Client: What is the target, and where does the binder sit on it?

Consultant: The target is a hypoxanthine phosphoribosyltransferase sequence from the Terrabacteria group, possibly a single domain of the protein. The site is a surface of helices, strands and loops, with aromatic and aliphatic side chains alongside charged ones. All the structures and outcomes here are computed predictions, and none has been checked by experiment.

Client: The target sequence is: MIDFLENEALESEKKFPQFVHPIEEVFARILDFYGIQWEYEPRTFPLRWDDEGNVLEAFTPDFYLPEQNLFVELTTLRPRLTTKKNRKLKRLKELYPDINIKLFKRRELRNMMLRFGLREEVERIIGTDAQEMDE

The starting binder, a nanobody of 118 residues, is: QWQLVESGGGLVQAGGSLRLSCTASGFTVSKYPSGWYRQTAGNEREWVAFILSNGNTYYADSVKGRFTISRDNAKNTVYLQMNSLKPEDTAVYYCATYDVLDEDKESWGQGTPVTVSS

Here is the predicted structure of the unmutated complex.
């Protein structure tokens, strides 16, 4: 399992953007392995405005996958802590019905990482309770 | 609706060859990564080989140079050519195909037994 990431090592000359969360880099490397094209945080969507038209709330998905025409958002938070993010995504879909977006939650990300033999990283990144307390 | 059916397993002498087939229905197999796995009694399932939608292939060290994974898109079928077989290759072989971006789209075959006698 570890060895099938060797193409990732050959592609290590590829310059990655500055990712905010470690899971974002892992996700990007998984996409690279499968040959899935991606853009990091390419678009910000306003969600709420004040009376003067100033943006009060916005949402920037983590990735856009151009070949799939799909925005991607990642979260390692436990389900009870994703309520705010779920509401933002619902608002996004109401305001921008033509965009496609998928939220990859804790369980899905865990399963993706286990497929690559990243067991230790799963416990470090997905099992970090500090993000669950960030409320 | 995603279904995979393996075939081609059987009994073979050490040093012999077998070709396993994995025919997909309900989806186009070439759009997704596919792999072969094997399992012996009392052990965890072991990855053997992988073929990506772009055609890149990968192998476990234990089979590299002896096994070849390939795909026939017209037949919607993935193959595992197993040469120079050893008794250690005895296992039930499974194929699997999955969508990287949708965990609900994953399928496994029922398995095809391979026995390599010394």

How do they meet?

Consultant: Numbering runs sequentially along each chain, with no antibody scheme. Target Y34 is surrounded by binder P33 from CDR1, F50 and L52 from CDR2, and Y98 and V100 from CDR3. Binder L101 reaches target I36, L65, Q68 and F104, while binder E103 and E106 form salt bridges with target R107 and R115.

Client: Binder D102 in CDR3 only grazes target K102. What is the predicted consequence of D102I for binding?

Consultant: Predicted binding becomes much weaker, and the mutant has no reliable placement on the target. So slight a contact hardly explains that. The aspartate may support the shape of the loop, or its charge may suit the nearby lysine. The starting design stays.

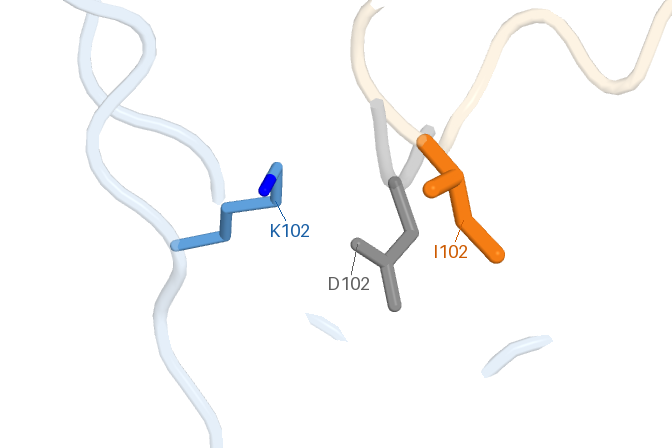
D102I near target K102, with the old side chain in gray, the new one in orange and the target in blue. Each close-up shows one of several predicted models, with close polar atoms joined by dashes; some don't hold up in repeat predictions, and the text doesn't count them.

Client: Binder S53 in CDR2 has a marginal contact with target Y34. Should I expect S53V to leave binding intact, or change it?

Consultant: Expect it to stay about the same. V53 makes no lasting contact with the target. Elsewhere, binder F50 gains packing against target R115 and F116, while binder E103 loses its salt bridge to target R107. These changes may offset each other, and the mutation is not kept.

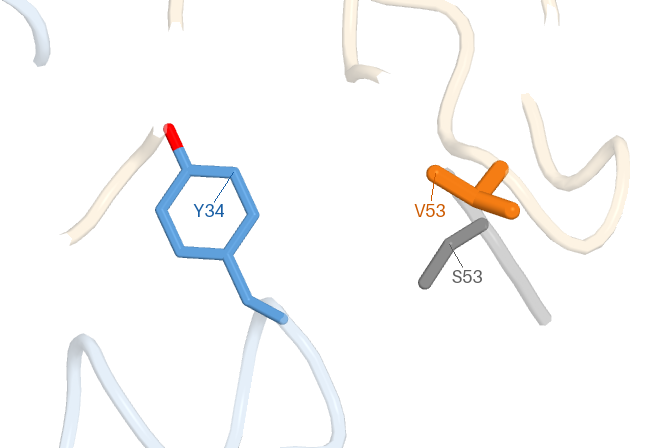
S53V beside target Y34.

Client: Binder Y58 in CDR2 rests against target F4 and F33. With Y58F, would the modelled binder hold on more firmly?

Consultant: No, it is predicted to hold about as firmly as before. The pose shifts, and F58 keeps the contact with target F33 but not F4. This suggests that the ring can manage without its hydroxyl in this design. Tyrosine stays.

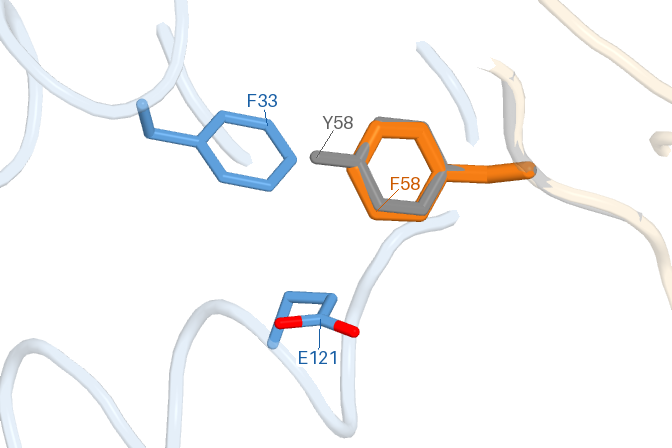
Y58F with target F33 and E121, the old binder laid onto the new pose.

Client: Should D102L, replacing the binder aspartate that brushes target K102, be considered a predicted gain of binding?

Consultant: No, it is predicted to lose a great deal, and no dependable pose emerges. Leucine and isoleucine branch differently yet fare alike, so the likelier problem is trading a small, charged residue for a hydrophobic one. D102 is retained.

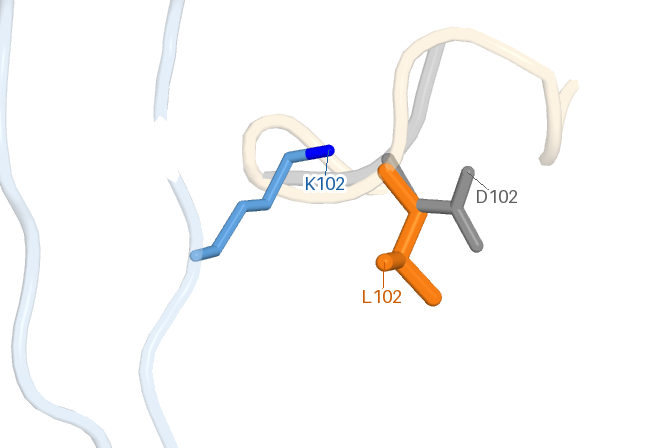
D102L next to target K102.

Client: Binder V100 in CDR3 nestles against target Y34 and I36. Is V100W expected to increase affinity?

Consultant: No, a large decrease is expected, and the complex cannot be modelled with confidence. Valine offers a compact hydrophobic surface to those two residues, and the much larger indole probably has no room there. The starting design is still the best design so far.

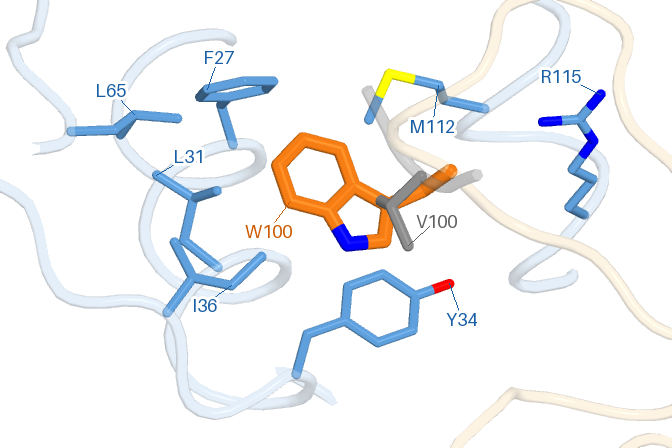
V100W among target F27, L31, Y34, I36, L65, M112 and R115.

Client: Binder F50 in CDR2 lies against target Y34. Is the F50E mutant predicted to bind more tightly than the best design so far?

Consultant: Yes, it is predicted to bind more tightly. E50 scarcely reaches target Y34, so the contacts do not explain the gain. Perhaps removing a bulky ring eases crowding around that tyrosine, or a polar side chain suits a partly exposed position. F50E is carried forward.

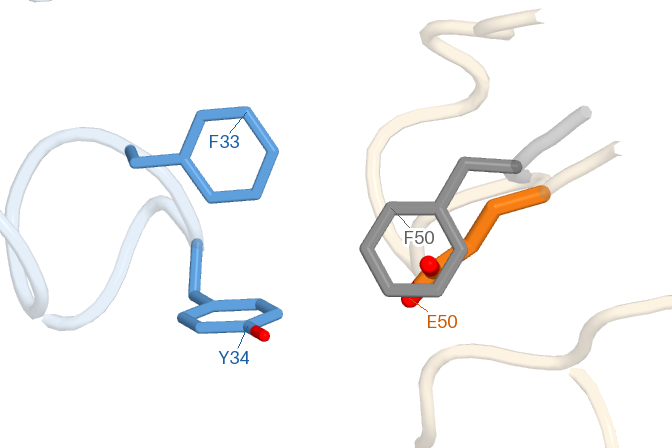
F50E with target F33 and Y34.

Client: Binder Y98 in CDR3 hydrogen-bonds to target Y34 and packs against both Y34 and R115. What does adding Y98W do to predicted binding?

Consultant: It becomes far weaker in the prediction, with no trustworthy pose. Tryptophan is still aromatic, but it is wider and lacks the hydroxyl, so it probably cannot reproduce the fit of tyrosine. The mutation is dropped.

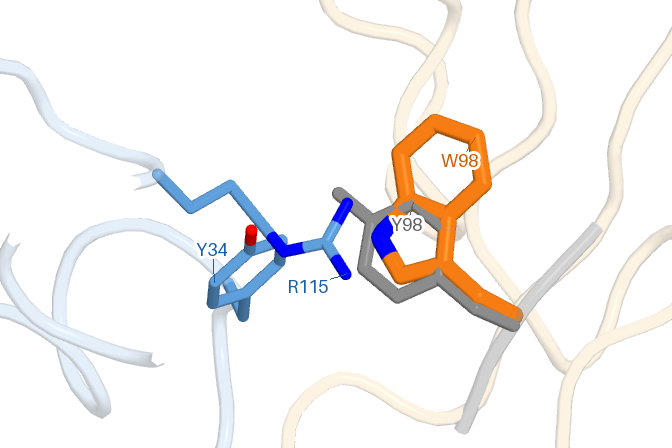
Y98W with target Y34 and R115, the mutant laid onto the earlier design's pose.

Client: Should I expect Y98F, at that same contact with target Y34 and R115, to preserve binding or change it?

Consultant: Expect a change for the worse, though a smaller one than with tryptophan. F98 still packs against both target residues, but the hydrogen bond to Y34 is gone. Since only the hydroxyl is removed, that bond appears to contribute beyond what the ring provides. Y98 stays.

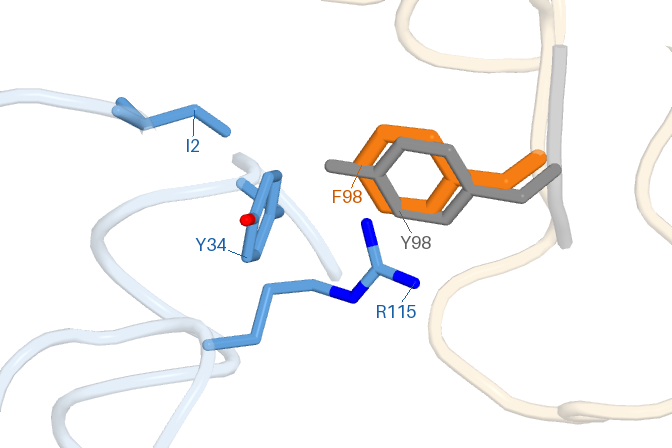
Y98F with target I2, Y34 and R115.

Client: Binder L52 in CDR2 touches target F33 and Y34. Would L52V give a firmer hold in the model?

Consultant: Yes, the predicted hold is firmer. V52 touches only target Y34, and the pose shifts. Binder W47 in the framework now packs against target I2, binder E50 meets target F33, and binder Y58 hydrogen-bonds to the backbone of F33. Binder L101 loses its contact with target I36. The shorter side chain plausibly lets the nanobody settle where its neighbours make better contacts. F50E/L52V becomes the best design so far.

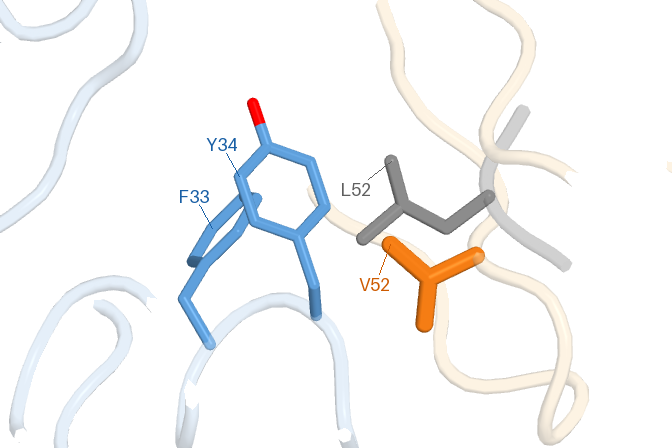
L52V beside target F33 and Y34.

Client: Binder Y58 now lies against target N7 and F33, as well as bonding to the F33 backbone. Does Y58N count as a predicted gain of binding?

Consultant: No, it is a large predicted loss. N58 still touches target F33, but loses N7 and the hydrogen bond. Binder N56 picks up packing and a backbone hydrogen bond with F33, and binder L101 regains target I36. However, binder W47 leaves target M1 and I2, and binder E50 leaves F33. Asparagine is probably too short to stand in for tyrosine, and it is not kept.

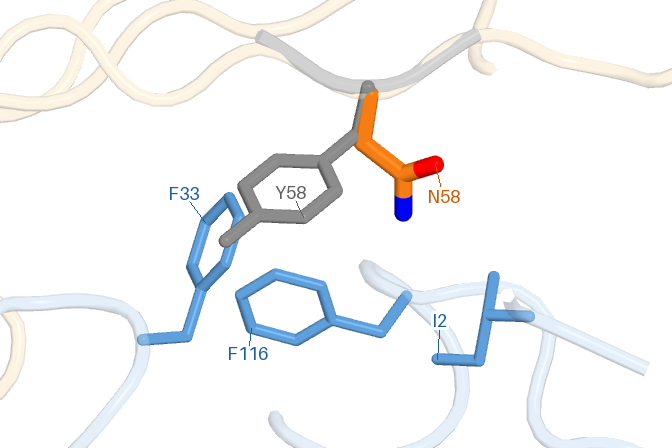
Y58N with target I2, F33 and F116, the old binder laid onto the new pose.

Client: Is Y58T, replacing the same binder tyrosine at target N7 and F33, expected to raise affinity?

Consultant: No, a steep fall is expected. T58 has no stable contact with the target. Binder L101 again recovers target I36, but binder W47 loses target M1 and I2, and binder E50 loses target F33. A hydroxyl on so short a side chain apparently cannot replace one at the tip of a ring. F50E/L52V stands.

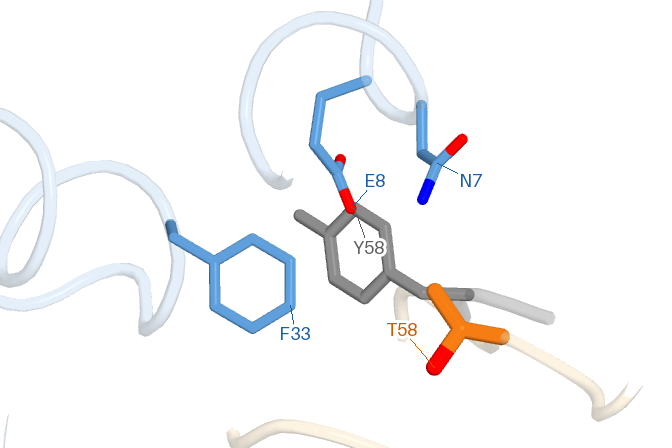
Y58T with target N7, E8 and F33.

Client: Binder V100 still sits against target Y34 and I36. Is the V100D mutant computed to bind more tightly than the best design so far?

Consultant: No, it is computed to bind far less tightly, and its position on the target is uncertain. Aspartate is close to valine in size, but burying a charge against those side chains is likely to be costly. Together with the tryptophan result, this suggests a need for something both compact and nonpolar. Valine remains.

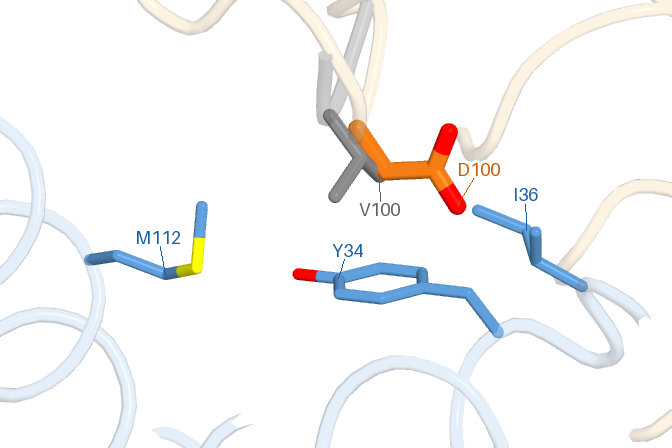
V100D with target Y34, I36 and M112, the mutant laid onto the earlier design's pose.

Client: What consequence is predicted for Y58L, given the binder tyrosine's packing against target N7 and F33 and its hydrogen bond?

Consultant: Predicted binding becomes much weaker. L58 packs against target F33 and F116, but its side chain cannot hydrogen-bond. Binder E50 loses F33, and binder L101 loses its backbone hydrogen bond to target K102 while regaining target I36. Binder D61 also moves away from the like charge of target D3, evidently without making up the difference. Hydrophobic contact alone seems insufficient here, so Y58 stays.

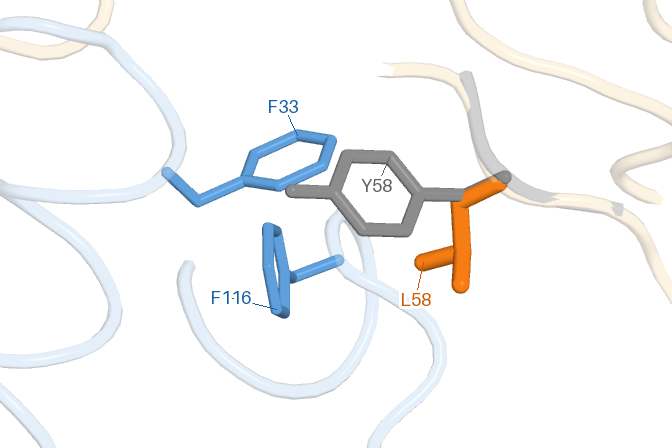
Y58L with target F33 and F116, the old binder laid onto the new pose.

Client: Binder P33 in CDR1 leans on target Y34. Should I expect P33A to leave binding as it is, or alter it?

Consultant: Expect it to become much worse. A33 still touches target Y34, but binder V100 loses target I36. Binder L101 gains I36, binder E103 gains a hydrogen bond to target N111, and binder D61 parts from target D3. These mixed changes do not clearly explain so large a loss. The rigid proline ring may hold CDR1 in a shape that fits Y34, and proline is retained.

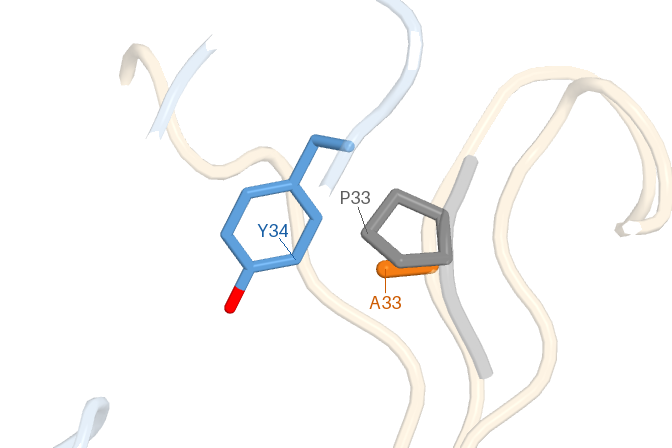
P33A beside target Y34.

Client: With Y58K in place of the binder tyrosine that meets target N7 and F33, would the predicted hold be firmer?

Consultant: No, the predicted hold is far less firm. The pose shifts, and K58 touches target F33 without the backbone hydrogen bond, which binder N56 makes instead. Binder W47 loses target M1 and I2, and binder D61 moves away from target D3. Lysine has length, but its flexible, charged chain is probably a poor substitute for a flat ring. The mutation is not kept.

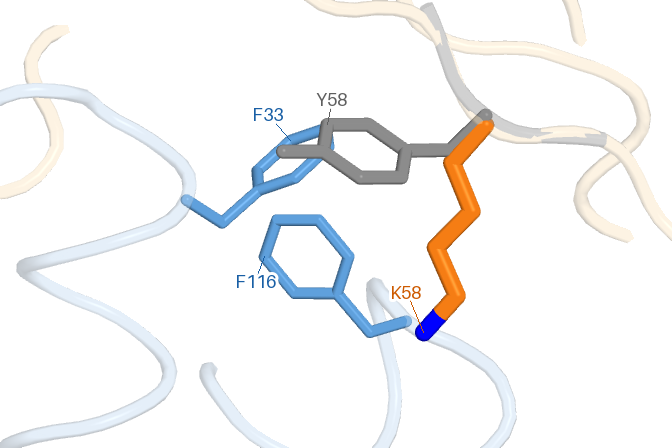
Y58K with target F33 and F116, the old binder laid onto the new pose.

Client: Which design comes out best overall?

Consultant: F50E/L52V, which is predicted to be far better than the start and has a confidently modelled interface. Its sequence is: QWQLVESGGGLVQAGGSLRLSCTASGFTVSKYPSGWYRQTAGNEREWVAEIVSNGNTYYADSVKGRFTISRDNAKNTVYLQMNSLKPEDTAVYYCATYDVLDEDKESWGQGTPVTVSS

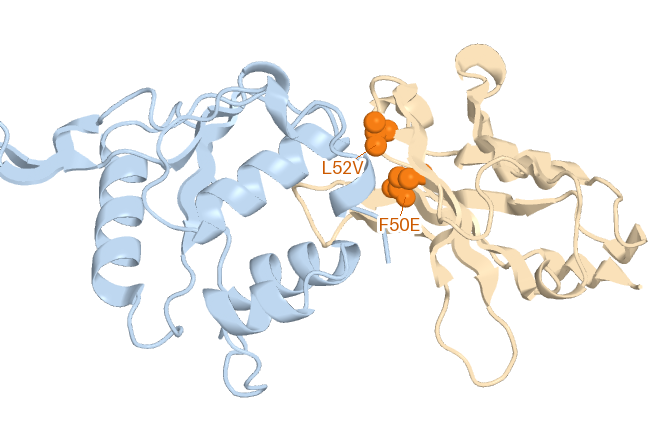
The whole final complex, with the target in pale blue, the binder in pale orange and the F50E/L52V side chains as orange spheres.

Client: What does this target want from a binder?

Consultant: The predictions favor a close fit around target F33, Y34 and I36. On the binder, that means proline at 33, a compact nonpolar residue at 100, and tyrosine at 98 for both its ring and its hydroxyl. Position 58 favors an aromatic ring, with tyrosine also bonding to the target backbone. Phenylalanine is neutral there in the starting design, but is untested alongside F50E/L52V. Glutamate is preferred to phenylalanine at 50 and, with that in place, valine to leucine at 52.

Around this core, binder W47 covers target M1, I2 and D3, and binder L101 lies against target L65, Q68 and F104. Binder K64, E103 and E106 form salt bridges with target E6, R107 and R115, respectively, although no mutation tests these outer contacts directly.

The predictions argue against tryptophan at binder 98 or 100, aspartate at 100, alanine at 33, nonaromatic replacements at 58, and hydrophobic replacements for D102, even though that aspartate makes so little contact with the target.